Redesigning a nanobody against a ParB/Sulfiredoxin domain

A loop glutamate stands out at this site on a ParB/Sulfiredoxin domain-containing protein from Rhodospirillales, a negative charge beside a patch of helical leucines and alanines. Every structure and binding effect here is a computed prediction, not an experimental finding.

Target: MGIRLEERDLLDVAVEHGLKDYPFWAGAERRITDADIDRALAEERLIAPDDNRDPNTPMSAEEHAARVAWLVRHGDFRRMNLVFRNGRLCDGNHRFAACLYAGIERIRCVFMETDTVQAAAAA

Starting nanobody: QVQLQESGGGLVQAGGSLRLSCAASGTISSIWNMGWYRQAPGKEREFVATIGKPGIENYADSVKGRFTISRDNAKNTVYLQMNSLKPEDTAVYYCAVRQRSSSSRVGRIIYWGQGTQVTVSS

A model of the two together, with the target as the first chain:
């Protein structure tokens, strides 16, 4: 397993990995918007990343926006990571959304690749 | 389509203050962040400060605590208040705007101002 740690320009790394917009979370009824995040912040609807929620009930778009809003208000953007496994963002979808909303230019990235995935992709 | 006009540079004694302004015109609804960069003679252009959404500011370590970036959306203007100036702050200061493309929230275009000279004498 190869692991690289790099500080990257947010928009560059997004384009390189096919990320064109806020994430679309499975089970949400729609993609979140800037307005959803604005409203969550104004109404103080903030959902912490480790909040205990029923894992069998998908979060709504507004709940995802509230989690992004928590990161915007309380997150430390200098310590946030995005984790890419074999070219896919596998951890940090809410962190990516928070950075995109807030205008954060630089982000720490962890890139993880397995040799068997690389060989299979080439074949 | 963003045009930038910087102002507010000049000569100031060490320990003094200056306020830089950058007025943006054009399609401001697509602006992702605005900021300031600087280039001293013989050095590469370096990041100074950026501002995204209100309350979301980033500063270079060398200026943190001394410089304050702010934005007046009604005037489409970004400001850099520079306090406790040091001779090391002497540089041409450039305003920059990063804009997301109309077709993608993550696409980008960077517009640069022409620069304004700041000189801090010891």

Numbering runs sequentially along each chain, without an antibody scheme. At the start, the binder's Tyr37 and Arg98 meet that glutamate, the target's Glu105, while the binder's Trp32 lies against target Leu10 and Leu11. Each candidate is built on, and compared with, the best design so far.

1. It seems that R108Y, placed in the starting design, is favorable to predicted binding. This CDR3 arginine forms salt bridges with the target's Asp9 and Asp12 and rests on Leu11; tyrosine keeps only the leucine contact. Elsewhere, binder Asn33 gains a hydrogen bond to target Glu105, and binder Phe47 settles against target Glu105 and Arg106. A better overall seating may outweigh the lost charge pairs, and Tyr108 is carried forward.

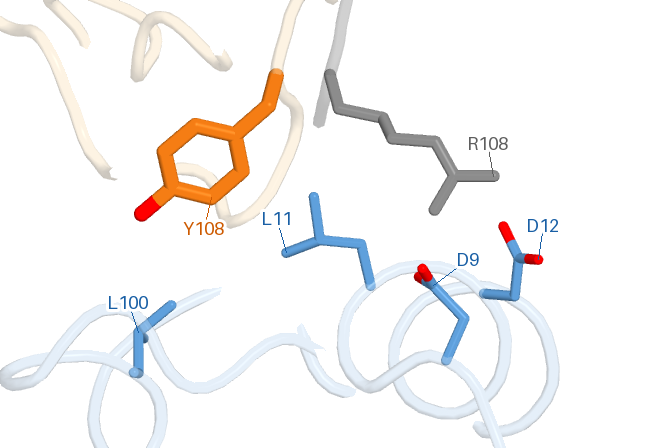
R108Y near target Asp9, Leu11 and Asp12, with the old side chain gray, the new one orange and target residues blue. The close-ups each come from a single predicted structure, whose polar contacts are dashed; the text follows the consensus of the predictions, so the two can differ.

2. Incorporating W32I is predicted to reduce affinity sharply. In CDR1, Trp32 spreads over the target's Leu10, Leu11, Leu100 and Gly103 to Glu105, and hydrogen-bonds to the Leu100 backbone. With isoleucine, no reliable binding position emerges. The smaller side chain presumably cannot cover this patch, and it has no hydrogen-bond donor, so tryptophan stays.

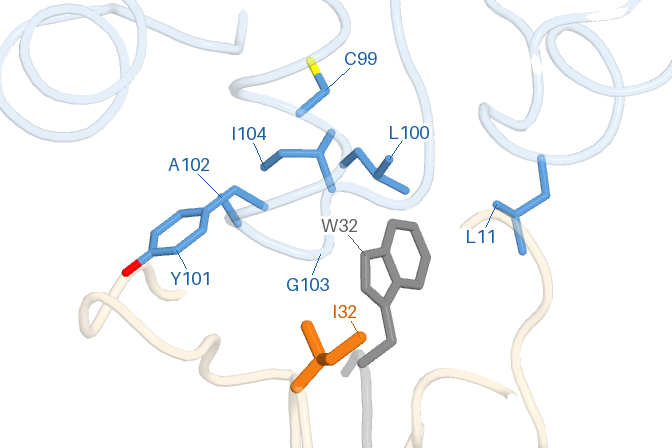
W32I with target Leu11, Leu100, Gly103 and Ile104.

3. I56V, in CDR2, favors modelled binding to the target. Valine touches the same target residues as isoleucine: Phe77, Ala102 and Ile104. Both side chains suit this nonpolar surface, and the contacts do not explain why the shorter does better. Val56 joins the best design so far.

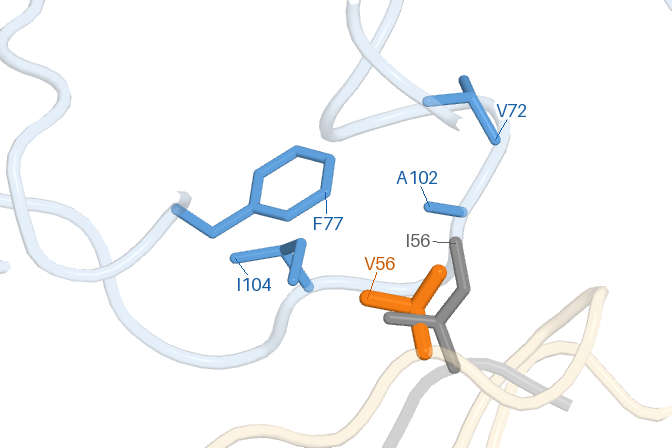
I56V with target Phe77, Ala102 and Ile104.

4. Seemingly, the Y108F variant's predicted affinity is far lower than that of the best design so far. Either ring rests on the target's Leu11, so the contacts offer no explanation. The chemical difference is the hydroxyl, which may matter beside the nearby target aspartates. Tyrosine is retained.

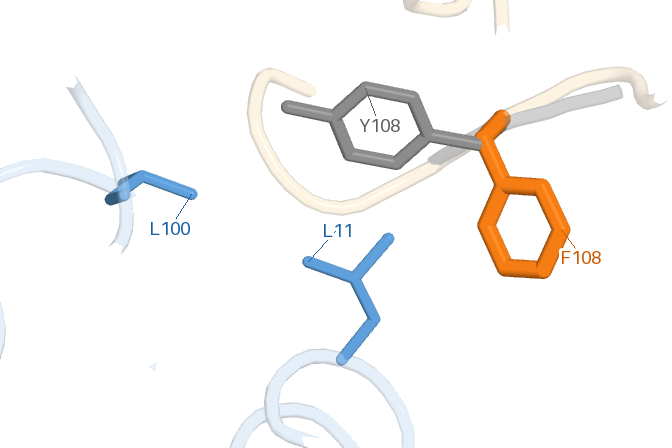
Y108F with target Leu11 and Leu100.

5. In modelled binding, the R98Y variant greatly underperforms the best design so far. Arg98, in CDR3, pairs with the target's Asp9 and Glu105; tyrosine touches and hydrogen-bonds to Glu105 but brings no charge. The binder's Trp32 also loses target Leu10, Leu11 and its bond to the Leu100 backbone. New contacts with target Tyr101 and Lys20 apparently cannot make up for this, and the replacement is dropped.

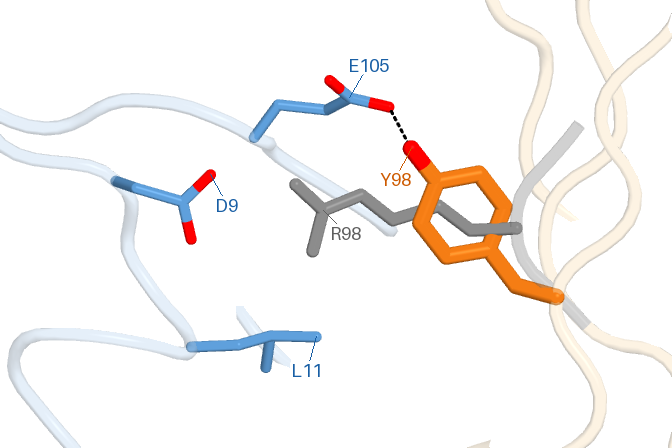
R98Y with target Asp9, Leu11 and Glu105.

6. N33H appears strongly unfavorable to predicted binding. The CDR1 asparagine hydrogen-bonds to the target's Gly103 backbone and to Glu105, whereas the histidine candidate has no convincing docked arrangement. A ring probably cannot reproduce the small amide's geometry so close to the target's main chain. Asn33 remains.

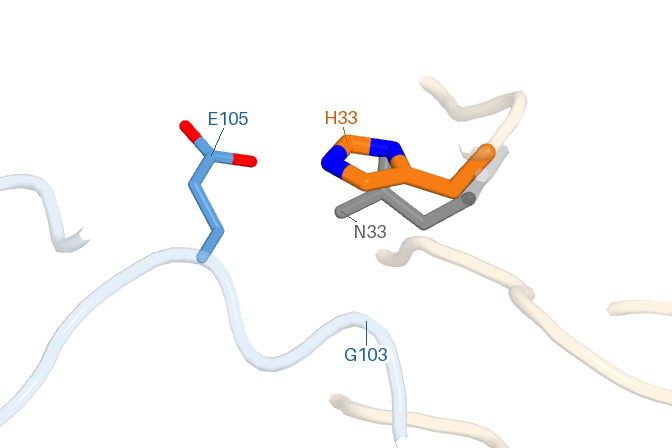
N33H with target Gly103 and Glu105.

7. Incorporating V106G is expected to cut affinity substantially. The binder's Val106, in CDR3, nestles among target Ala14, Leu19, Lys20 and Leu100. Glycine leaves the complex without a dependable model, plausibly because it removes that packing and loosens the loop. The valine is kept.

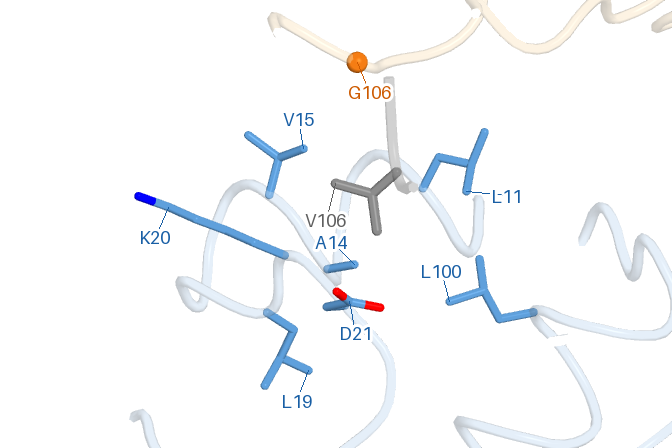
V106G laid onto the earlier design's pose, with target Ala14, Leu19, Lys20 and Leu100.

8. V106F, at the same binder position, strongly disfavors computed binding. Again the placement of the nanobody is uncertain, so there are no new contacts to read. Taken with glycine, this suggests that the space by target Ala14 and Leu19 needs filling but cannot take an aromatic ring. Val106 stays.

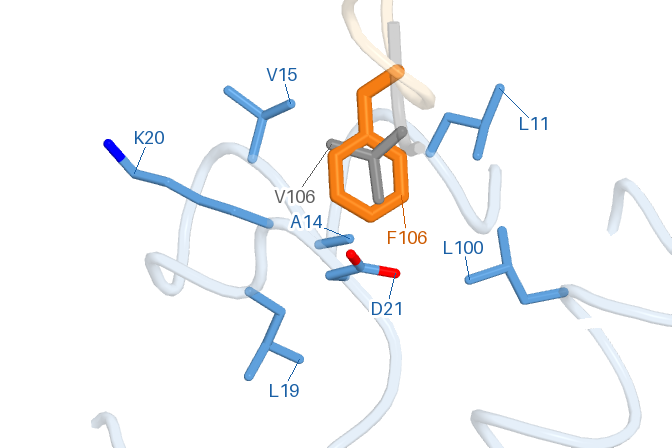
V106F with target Ala14, Leu19, Lys20 and Leu100.

9. The P54I/S102G variant's predicted affinity is higher than that of the best design so far. In CDR2, Pro54 has no lasting target contact, while isoleucine lies against the target's Tyr101, a natural partner for a hydrophobic side chain. Binder position 102, in CDR3, makes no consistent contact as serine or glycine. The binder's Ser104 and Arg105 gain hydrogen bonds to the target's Lys20 backbone, although binder Lys53 loses its backbone bond to target Ala102. New packing and a more pliable CDR3 could each contribute, but neither replacement is tested alone. Both are carried forward.

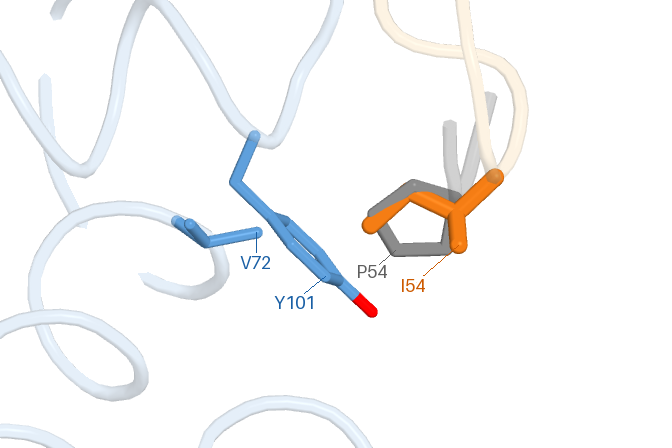
P54I with target Val72 and Tyr101.

10. The K53W/N58L variant is predicted to underperform the best design so far. Both replacements lie in CDR2. Tryptophan keeps the lysine's packing on target Tyr101 and adds a bond to its backbone. Leucine touches target Phe77, Arg78, Ile104 and Arg106, but gives up the asparagine's hydrogen bonds to the Glu105 and Arg106 backbone. Leaving those polar groups unpaired may be the cost, though the two effects cannot be separated. Neither replacement is kept.

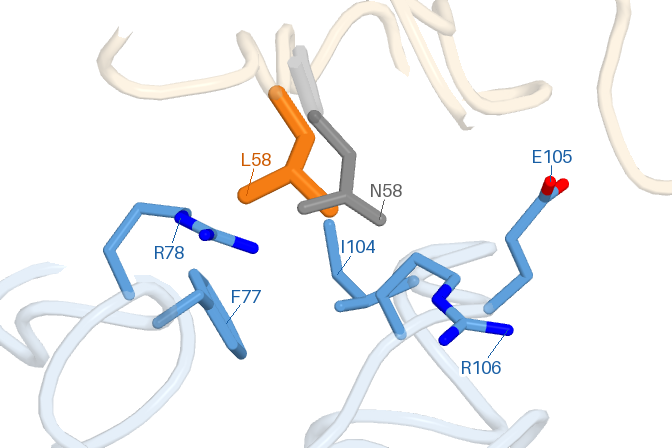
N58L with target Phe77, Arg78, Ile104, Glu105 and Arg106.

11. It seems that R105L is essentially inconsequential for predicted binding. The binder's Arg105, in CDR3, forms salt bridges with target Asp21 and Asp34. Leucine loses these but preserves the backbone bond to target Lys20 and the packing on Asp21, Tyr22 and Leu100, while binder Ile54 picks up target Val72. Main chain and aliphatic bulk may therefore matter more here than charge. With no clear gain, arginine stays.

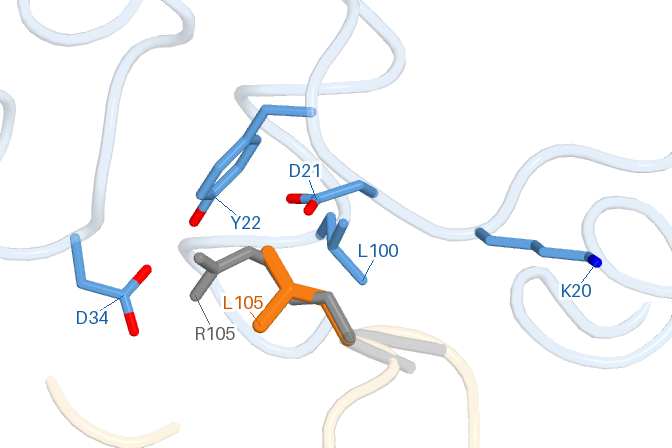
R105L with target Lys20, Asp21, Tyr22, Asp34 and Leu100.

12. Incorporating N33D is predicted to reduce affinity greatly. Aspartate has nearly the shape of asparagine, but loses the hydrogen bonds to target Gly103 and Glu105 and puts a negative charge beside that glutamate. The binder's Tyr37 and Phe47 also lose their target contacts. Repulsion and the missing amide donor are the likely causes, and the candidate is set aside.

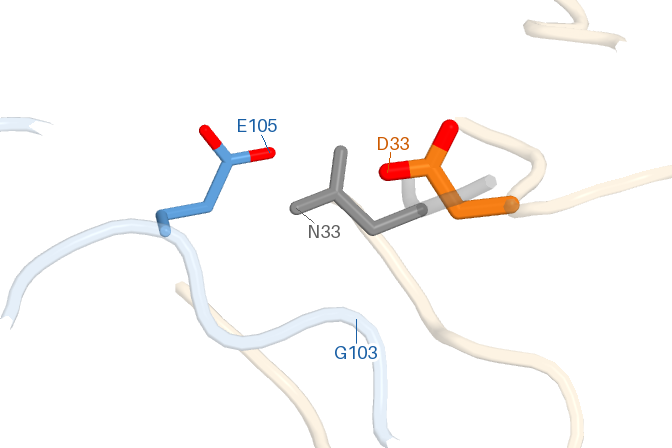
N33D with target Gly103 and Glu105.

13. Y108W markedly disfavors modelled binding. In the best design so far, Tyr108 now hydrogen-bonds to the target's Asp12 as well as touching Leu11. Tryptophan keeps only Leu11, and binder Arg100 loses its bond to the target's Leu100 backbone. Alongside phenylalanine, this suggests that an aromatic ring is not enough and the hydroxyl is useful. Tyrosine remains.

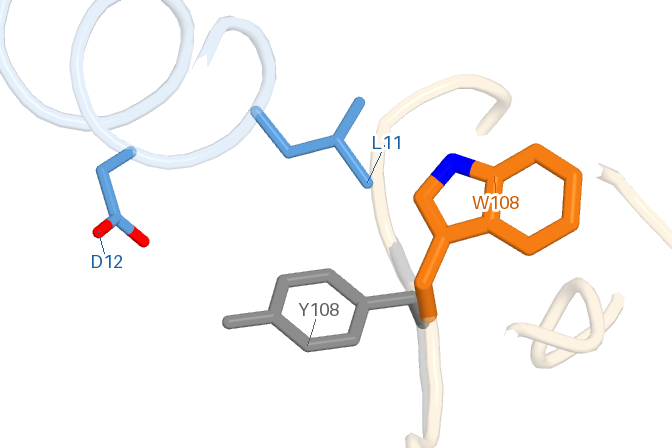
Y108W with target Leu11 and Asp12.

14. The R98I/R105K variant's expected affinity is much lower than that of the best design so far. Ile98 only grazes the target's Glu105, forfeiting the salt bridge. Lys105 keeps the backbone bond to target Lys20 but loses Leu100 and the charge pairs with Asp21 and Asp34. Binder Tyr37 and Phe47 also come away from Glu105, though binder Thr50 bonds to it. Since leucine is tolerated at binder position 105 and tyrosine is not at 98, losing Arg98 is the likelier cause, but this pair cannot prove it. Both are discarded.

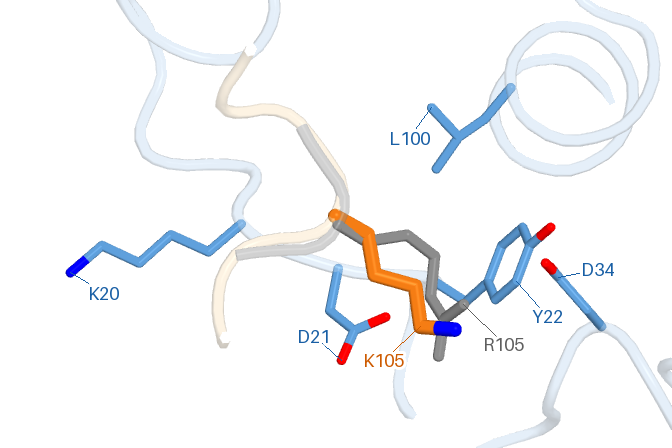
R105K with target Lys20, Asp21, Tyr22, Asp34 and Leu100.

15. In computed binding, the R100L variant underperforms the best design so far. The binder's Arg100, in CDR3, forms a salt bridge with target Asp34 and a hydrogen bond to the target's Leu100 backbone. Leucine can make neither and finds no stable partner, which probably accounts for the decline. The arginine is retained.

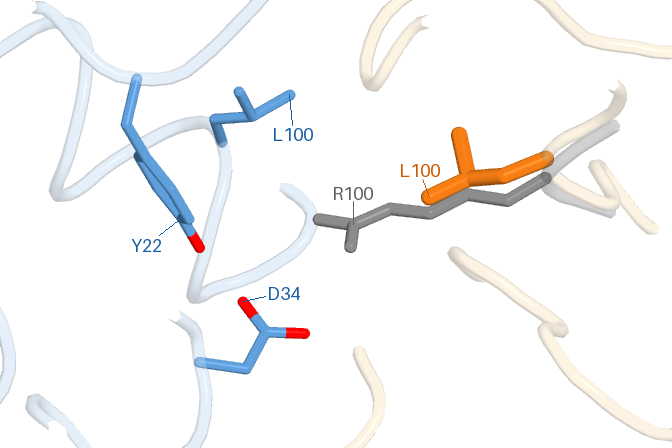
R100L with target Tyr22, Asp34 and Leu100.

16. W32L appears highly unfavorable to predicted binding. Leucine merely brushes the target's Leu11 and Gly103, losing tryptophan's packing on Leu10 and Leu100 and its backbone hydrogen bond. Binder Arg100 and Val106 each shed a contact too. As with isoleucine, hydrophobicity alone seems a poor substitute for the broad indole, so Trp32 stays.

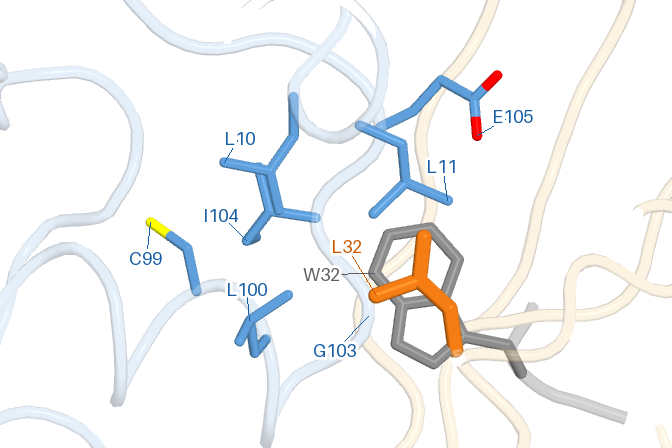
W32L with target Leu10, Leu11, Leu100 and Gly103.

17. Incorporating N33K is expected to lower affinity steeply. Asparagine's bonds to target Gly103 and Glu105 give way to a complex that cannot be modelled with confidence. A positive charge might seem to suit the glutamate, but histidine, aspartate and lysine together suggest that this spot needs a short, neutral amide. Asn33 is kept.

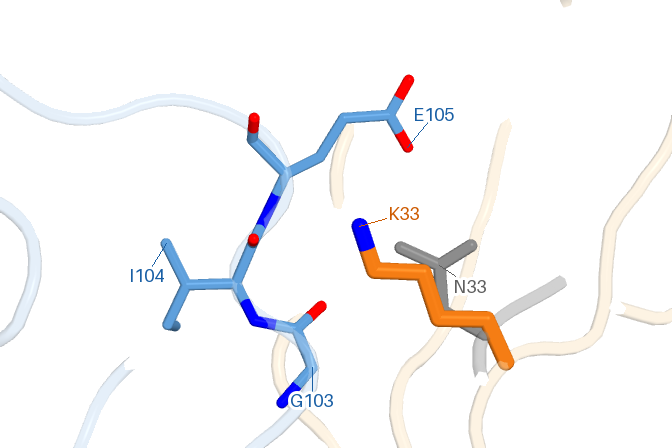
N33K with target Gly103, Ile104 and Glu105.

18. N58G/R98P strongly disfavors predicted binding, and no trustworthy orientation is found. Glycine removes the side chain that touches target Ile104 and bonds to the Glu105 and Arg106 backbone. Proline removes the salt bridge to Glu105 and may distort CDR3. Either could be responsible, and neither is adopted.

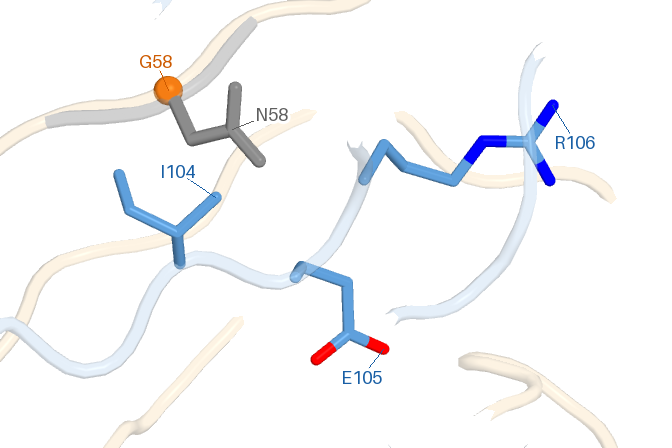
N58G laid onto the earlier design's pose, with target Ile104, Glu105 and Arg106.

The best design overall is candidate 9, carrying P54I/I56V/S102G/R108Y. It is predicted to bind far better than the starting nanobody, although its modelled interface is only moderately certain.

Final nanobody: QVQLQESGGGLVQAGGSLRLSCAASGTISSIWNMGWYRQAPGKEREFVATIGKIGVENYADSVKGRFTISRDNAKNTVYLQMNSLKPEDTAVYYCAVRQRSGSSRVGYIIYWGQGTQVTVSS

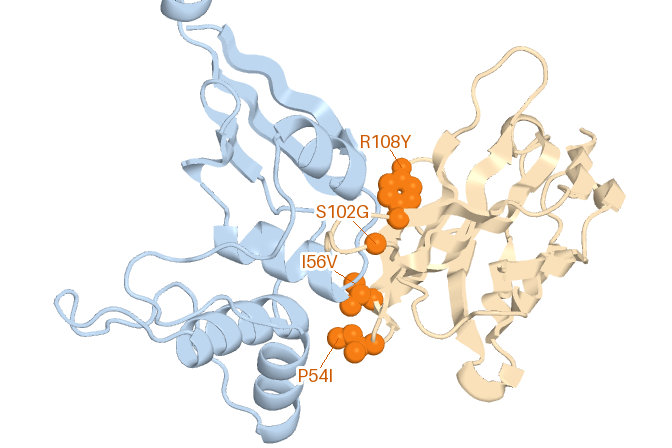
The final complex, with the target pale blue, the binder pale orange and side chains that differ from the start as orange spheres.

For this target, the predictions favor a binder with tryptophan at 32 across the leucine patch and precise polar partners around the target's Glu105: asparagine at 33, arginine at 98 and probably asparagine at 58. In CDR3 they favor arginine at 100 for target Asp34, compact valine at 106, and tyrosine at 108 for target Leu11 and Asp12. In CDR2 they prefer valine at 56, with isoleucine at 54 supported only in combination with glycine at 102.

The predictions argue against shrinking binder Trp32, putting charge or bulk at 33, removing the charge at 98 or 100, making 106 much larger or smaller, and using other aromatics at 108. Salt bridges deserve individual judgment, since those at binder positions 105 and 108 appear dispensable when a suitable side chain preserves the packing.